# Reading the interface between a minibinder and a sulfotransferase

The target is a sulfotransferase family protein from Parabacteroides. Its binding site spans helices and loops, where tyrosines and aliphatic side chains lie among polar and charged ones.

Target sequence: MKIPYDIRVKSPFLDNYFCLMEKYNMAFVAIAKNAMTYLKNLAIHAQYDIYPAHEDVHNLIGYNERSPYLCPVREMKKRETELGKMIKFAVWRDPVERLVSCYKFFCLEKENRYYFRYLDLYGDNSFDRFMEFVRFELGKTNPLYQDEHIRRQSDYYSPEDVDYIVPIKFLNRFLEEHNIPVPQKEANKTTVDFKLANHYIDEIKDLYKNDYKIESTYNG

Starting minibinder, 92 residues: SDLTKPELIKLAQTKLQELVDKYSALLSASDDYKEKKEIHADFSADSALVAHDFLEYAKHNPEIGVTPEDKQGVVHLRSQNIKALRQKYLGY

Backbone model:
Amino acid sequence: MKIPYDIRVKSPFLDNYFCLMEKYNMAFVAIAKNAMTYLKNLAIHAQYDIYPAHEDVHNLIGYNERSPYLCPVREMKKRETELGKMIKFAVWRDPVERLVSCYKFFCLEKENRYYFRYLDLYGDNSFDRFMEFVRFELGKTNPLYQDEHIRRQSDYYSPEDVDYIVPIKFLNRFLEEHNIPVPQKEANKTTVDFKLANHYIDEIKDLYKNDYKIESTYNG
Amino acid sequence: SDLTKPELIKLAQTKLQELVDKYSALLSASDDYKEKKEIHADFSADSALVAHDFLEYAKHNPEIGVTPEDKQGVVHLRSQNIKALRQKYLGY
């Protein structure tokens, strides 16, 4: 089955980026579904005392190296040589949890379904159709052509690119230890529950096996 | 600082509108979808610098009294401009 190109509205050849938290002299690898929006908001709030809406924060931070808030992962050592060293980290998330979060956000929430117009075109927002998209994207040999929400975490960075690899469940503790104020706990906005059959879990673990080889360097 | 709060906000709005006008002309003159996507990406990048300059100026000149609501308004206006040009010339 062929997925229509027009659902891929972003520039092909996107790099992988650090998002800069300049007030804290820190930077994180911007990995979709790994607390990216949360961290972008913390960075912007620290700098400007605002909390923009979801789309507004992504538009403000930007999508490429022309942004003053981003630095390509491959360019970060050069930047540090010229402008000073930063504490660098990447958030790690269980790939099954990450894909479920992606499915809920893009396939089940009405306001976001337009990202996967392929599913709307067939009138079928099942997880089986979503997994067809996942297999199609991961079948592309260059990870930069893969959808950023599907791309393996291991394809965003190498362990030597960062000072810390932080499991998402320990993220707030990590931030507090680095003197970054974290907001009060917010209510969970995701309201749709579903059970994931074991054969999907097994397939996801196999497709994302290299993400499971990433060893956390922060354990709380 | 020589700028009052209304003058600073108006300057940002004016610069954003100038970019909308410039890039609308470029988008209107193009009949190639791939080229239109590149022009829109350039608009997004150039307008990001206007938002950045505004936010940095307000941060470094707190006596002007730009509020968080004022900052979010300018940021949102830029996002609306990005969306409007995308919808008009790229169809989504």

The binder meets the site with helices 2 and 3. The structures and binding effects here, however plausible, are computed rather than measured. Each step modifies the parent sequence, meaning the best design so far, and only an improvement is carried forward.

## Helices 2 and 3 around target Leu60

The predicted change in binding for V75L is essentially none. On helix 3, Val75 rests against target Leu60. Leucine also reaches target Pro52, but binder His76 loses its hold on target Asp56, so gain and loss may cancel.

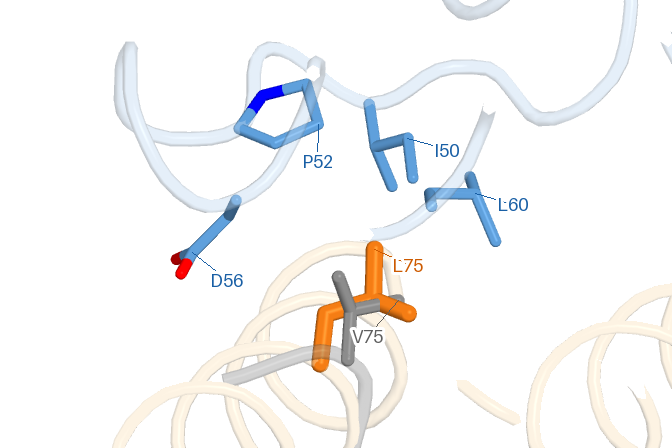
V75L, with the old side chain gray, the new one orange, and target Ile50, Pro52, Asp56 and Leu60 blue. Only one of the repeated predictions is pictured each time, with dashes for its possible hydrogen bonds; only those that persist from model to model count as bonds in the text.

The bottom line on A45K+E56K is poorer predicted binding. On helix 2, Lys45 puts a positive charge beside target Arg66, where alanine sat, and binder Asp42 and Asp46 lose their salt bridges to that arginine. Lys56 gives up glutamate's hydrogen bonds to target Gln47 and Tyr48. Either substitution could be responsible.

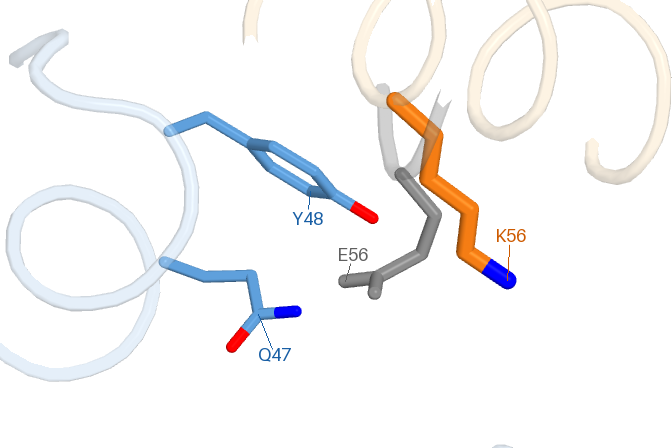
E56K beside target Gln47 and Tyr48.

R78K is predicted to make the binder less potent than the parent sequence. Both side chains hydrogen-bond from helix 3 to the backbone of target Asn59. Other contacts come and go without clearly explaining the decline.

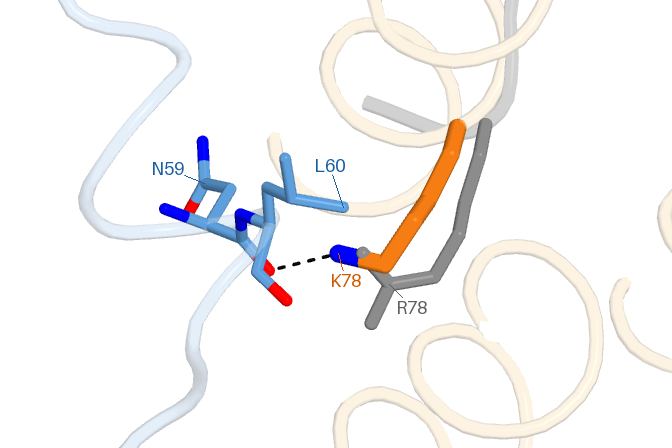
R78K with target Asn59 and Leu60.

For L55F, the computed change in binding is a large decrease. Leu55 on helix 2 lies against target Tyr48 and Leu60, whereas phenylalanine keeps only Tyr48. The binder shifts and its Glu56 loses its hydrogen bonds, suggesting that the ring fits poorly.

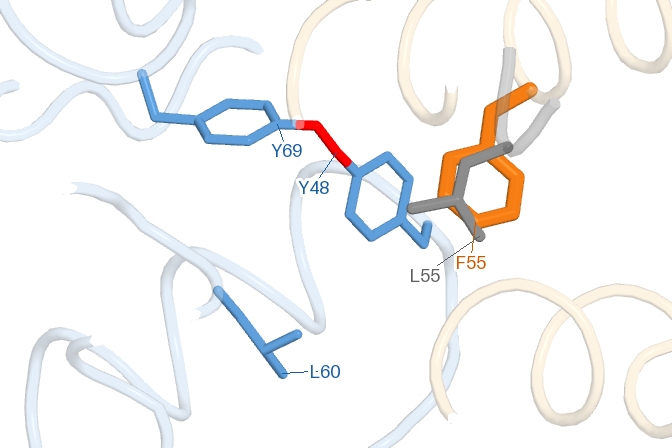
L55F among target Tyr48, Leu60 and Tyr69.

## The rim and the polar contacts

P68V comes out with poorer modelled binding. Early in helix 3, binder Pro68 only grazes target Asp49 and Ile50. Valine settles against Asp49, while binder Lys59 leaves target Gln47. Proline often suits the start of a helix, which may matter more than the added contact.

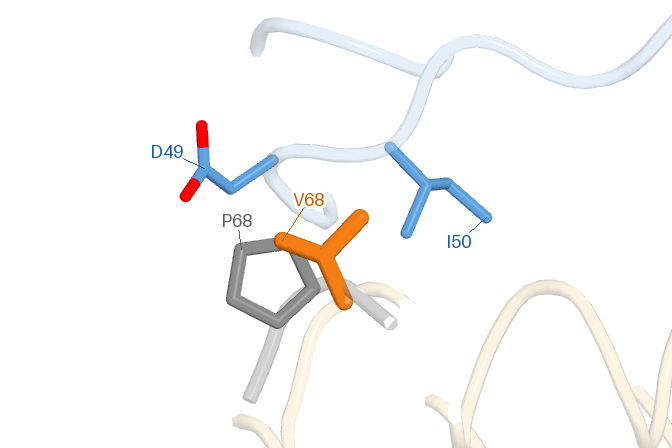
P68V near target Asp49 and Ile50.

L49I is expected to leave the binder about as potent as the parent sequence. Neither isomer makes a consistent target contact from this helix 2 position. Elsewhere, binder Arg86 gains a salt bridge to target Glu55, and binder Lys59 loses target Gln47.

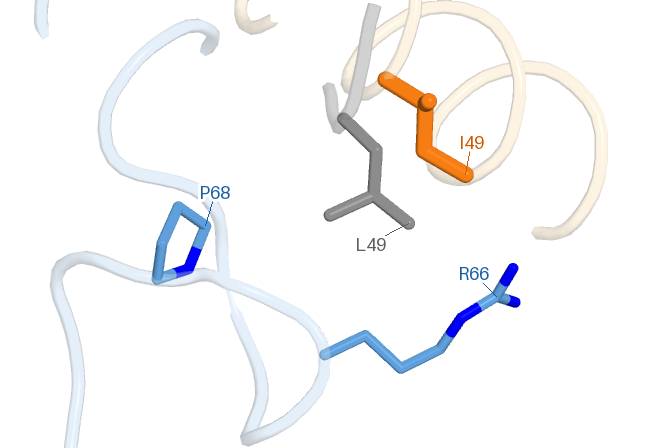
L49I with target Arg66 and Pro68.

The predicted effect of D42L+K71F is a large decrease in binding. Binder Asp42 pairs with target Arg66, while Lys71 on helix 3 lies along target Tyr48 and Ile50 and hydrogen-bonds to the Tyr48 backbone. Neither replacement can make those polar bonds, but the complex cannot be modelled reliably, so the new contacts are unknown.

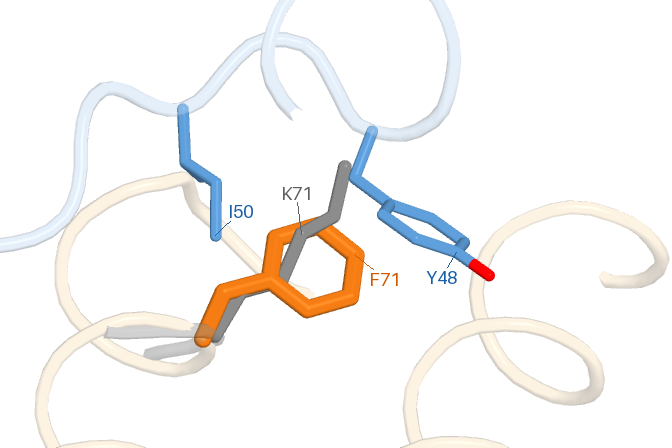
K71F beside target Tyr48 and Ile50.

The verdict on Y92W is that predicted binding is about the same. Neither ring engages the target steadily from the binder's terminal loop. A salt bridge from binder Arg86 to target Glu55 again appears without evident benefit.

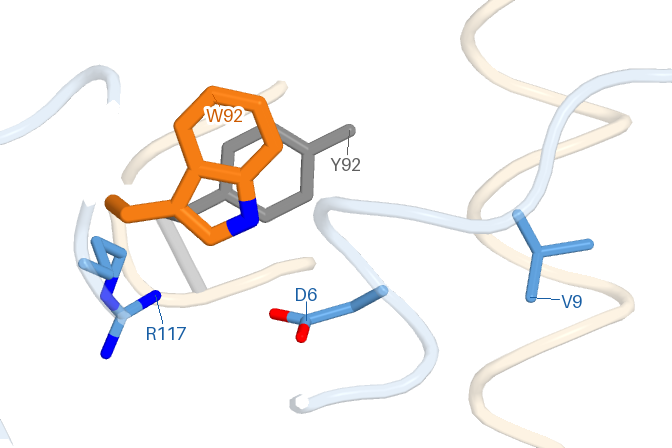
Y92W with target Asp6, Val9 and Arg117.

I82E leaves the binder roughly equally potent in the prediction. Ile82 on helix 3 touches target Asn59, whereas glutamate sits near the like charge of target Glu55. New packing by binder Leu49, Arg78 and Ser79 may offset the repulsion.

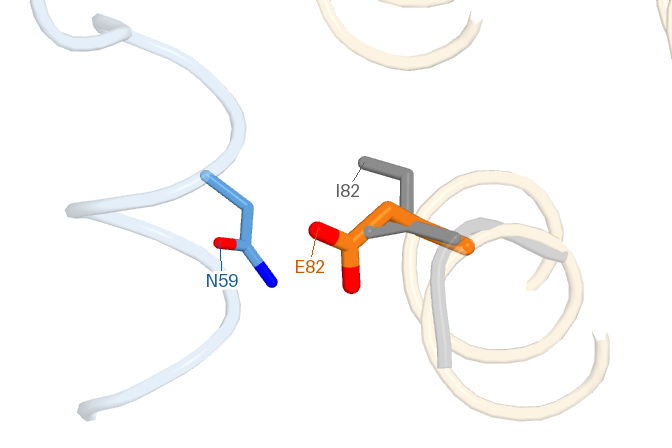
I82E next to target Asn59.

For D46E+K71Y, computed binding falls sharply. Glutamate lengthens a side chain that pairs with target Arg66, and tyrosine removes the amine that bonds to the target Tyr48 backbone. No dependable arrangement of the complex emerges. Both steps with an aromatic residue at binder position 71 fare badly, though neither isolates it.

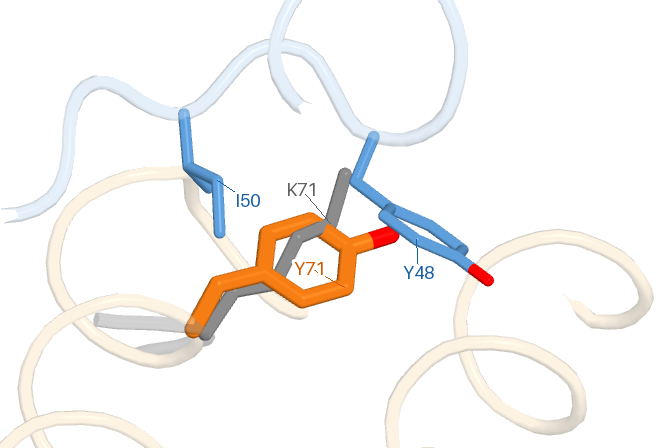
K71Y with target Tyr48 and Ile50.

The bottom line on I82H+Y92L is weaker predicted binding. Histidine retains little of isoleucine's contact with target Asn59, and binder position 92 still has no stable partner. The lost packing is a possible cause, but glutamate at 82 is tolerated without it, so Leu92 may contribute.

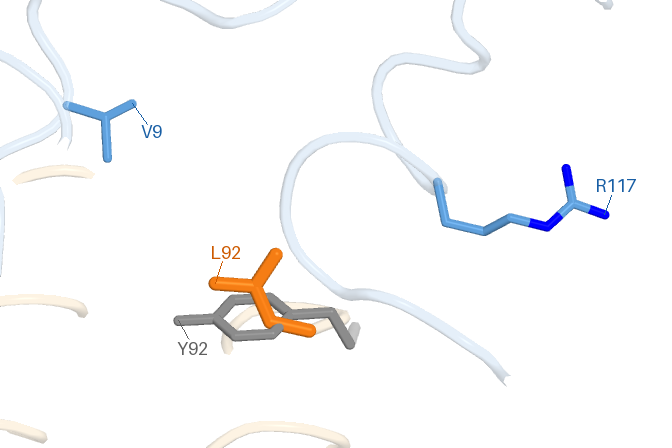
Y92L near target Val9 and Arg117.

## Helix 2 against target Tyr48 and Arg66

L55Y+E56Q is predicted to render the binder far less potent. Tyr55 keeps target Tyr48 but trades leucine's contact with target Leu60 for packing and a backbone hydrogen bond at target Gln47. Gln56 loses glutamate's hydrogen bonds, the binder shifts, and its Lys59 disengages. As with L55F, a ring may be too bulky here.

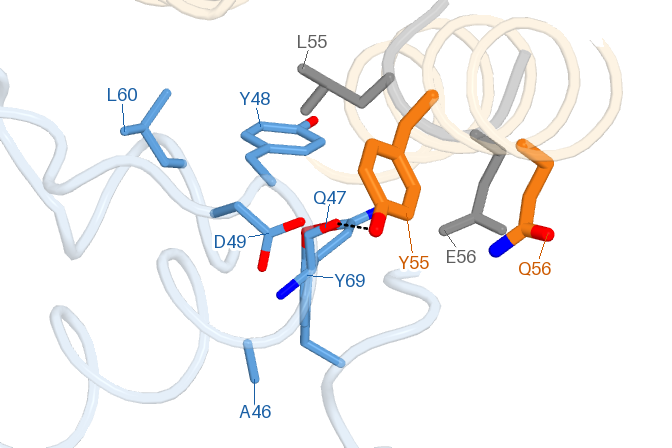
L55Y+E56Q among target residues including Gln47, Tyr48, Leu60 and Tyr69.

The modelled change in binding for E56D+H76Q is a large decrease. The shorter aspartate still reaches target Tyr48 but no longer Gln47. On helix 3, glutamine loses histidine's hydrogen bond and packing with target Asp56. Binder Lys59 and Ser79 also shed contacts, so the cost could come from either helix.

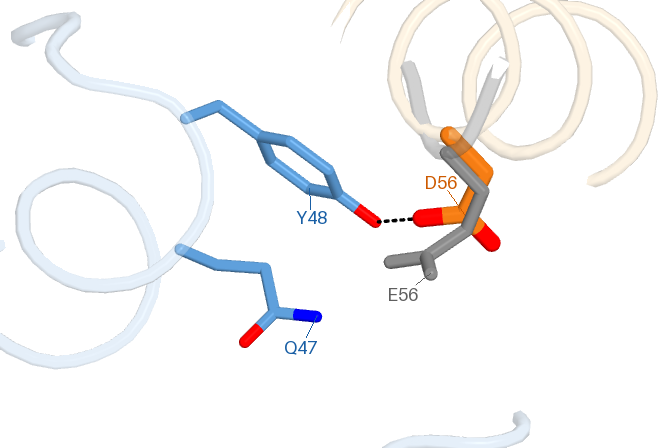
E56D beside target Gln47 and Tyr48.

A45I ends in poorer predicted binding. Like alanine, isoleucine touches target Arg66, but binder Asp42 loses its salt bridge there. Both larger residues tried at position 45 coincide with that loss, suggesting that alanine leaves the arginine room to pair.

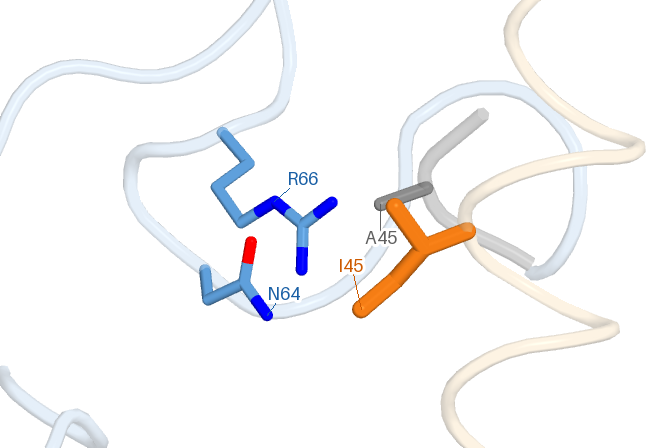
A45I with target Asn64 and Arg66.

D42S+L55F is expected to make the binder much less potent than the parent sequence. Serine only brushes target Arg66, replacing a salt bridge. Phe55 keeps both target Tyr48 and Leu60 this time, yet the binder again shifts, and its Glu56 and Lys59 lose their packing against Tyr48.

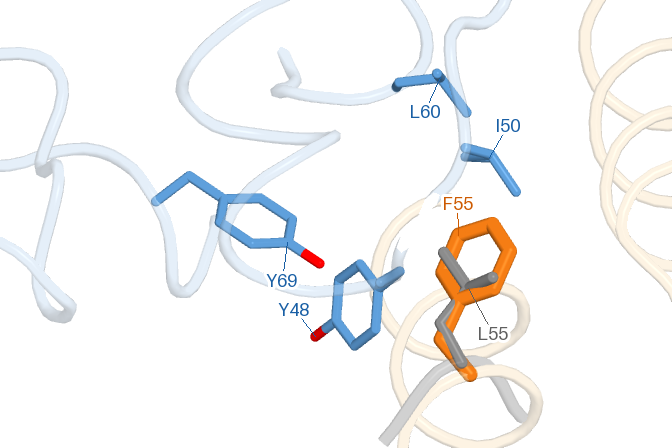
L55F with target Tyr48, Ile50, Leu60 and Tyr69.

For E56Y+K59F, the predicted change is a steep drop in binding. Binder Glu56 and Lys59 both engage target Gln47 and Tyr48. Two rings may crowd that patch, but the modelled complex is too uncertain to tell.

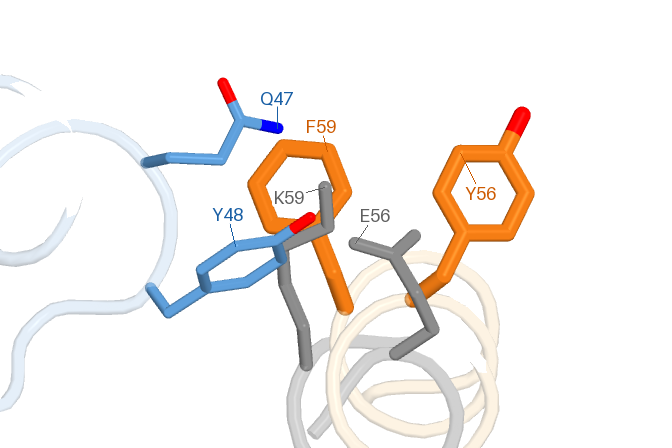
E56Y+K59F beside target Gln47 and Tyr48.

## Helix 3 from target Ile50 to Leu60

The bottom line on Q13E+Q72L is improved predicted binding, and this becomes the parent sequence. Gln72 touches target Ile50 and hydrogen-bonds to the backbone of target Tyr51. Leucine gives up that bond and covers target Ile50 and Pro52, a nonpolar surface that suits it. Position 13 on helix 1 has no lasting target contact before or after, so Leu72 is the likelier cause, although it is never tested alone.

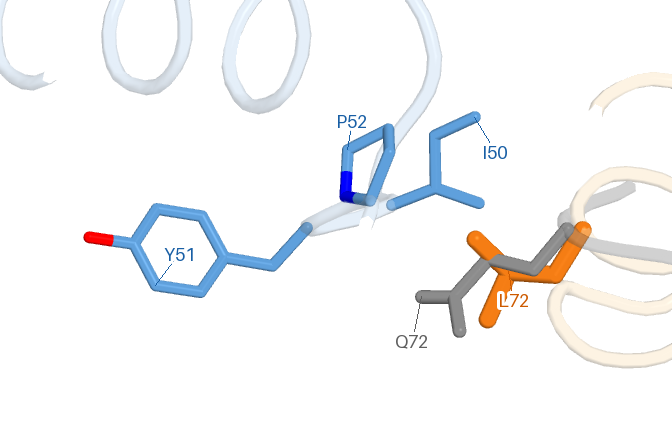
Q72L with target Ile50, Tyr51 and Pro52.

R78M is predicted to make the binder more potent than this new parent sequence, and it is kept. Arginine's hydrogen bond to the target Asn59 backbone gives way to methionine packing against target Asn59 and Leu60. Binder Ala48 and Val75 also pick up contact with Leu60, and binder His52 gains a hydrogen bond to target Tyr48. Since lysine fares worse than arginine, flexible nonpolar packing seems to serve better here than positive charge.

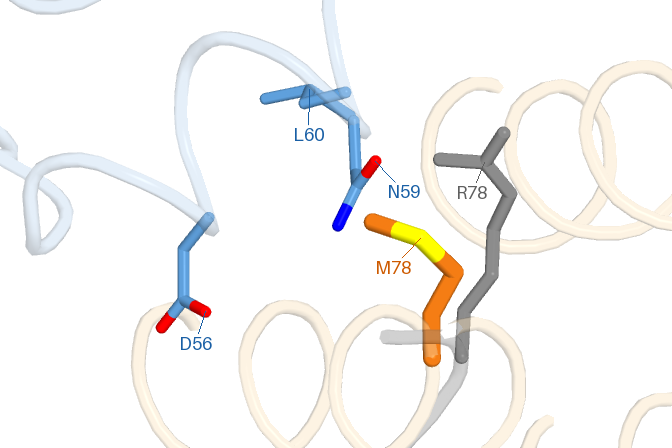
R78M with target Asp56, Asn59 and Leu60.

## What the target wants from a binder

The best design overall carries Q13E+Q72L+R78M and has a confidently predicted interface.

Final sequence: SDLTKPELIKLAETKLQELVDKYSALLSASDDYKEKKEIHADFSADSALVAHDFLEYAKHNPEIGVTPEDKLGVVHLMSQNIKALRQKYLGY

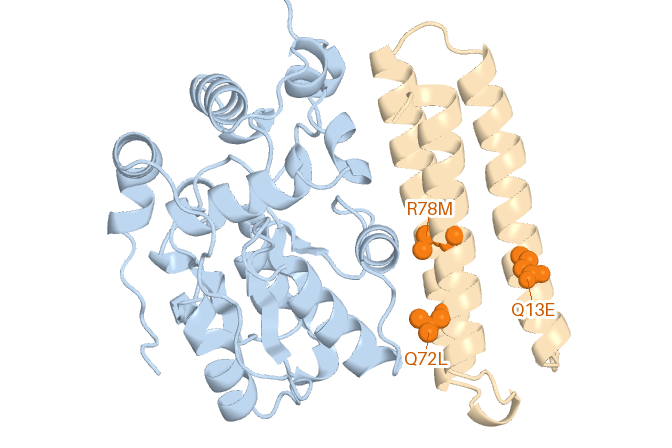
The final complex, with the target pale blue, the binder pale orange and the side chains changed by Q13E+Q72L+R78M as orange spheres.

The predictions favor nonpolar, nonaromatic side chains over the target's hydrophobic patches: binder Leu55 against target Tyr48 and Leu60, Leu72 against target Ile50 and Pro52, and Met78 against target Asn59 and Leu60. Binder position 75 accepts valine or leucine.

Around that packing, they favor keeping the polar partners. Binder Asp42 and Asp46 pair with target Arg66, with a small Ala45 alongside. Binder His52, Glu56, Lys59 and Lys71 surround target Tyr48, while binder His76 and Ser79 hydrogen-bond to target Asp56. Support for these polar residues comes from contacts and paired substitutions, so their individual worth is uncertain.

The predictions argue against rings at binder position 55, bulk or positive charge at 45, lysine at 78 and valine in place of binder Pro68. Aromatic residues at 56, 59 and 71 also look risky, though they are tried only in combinations.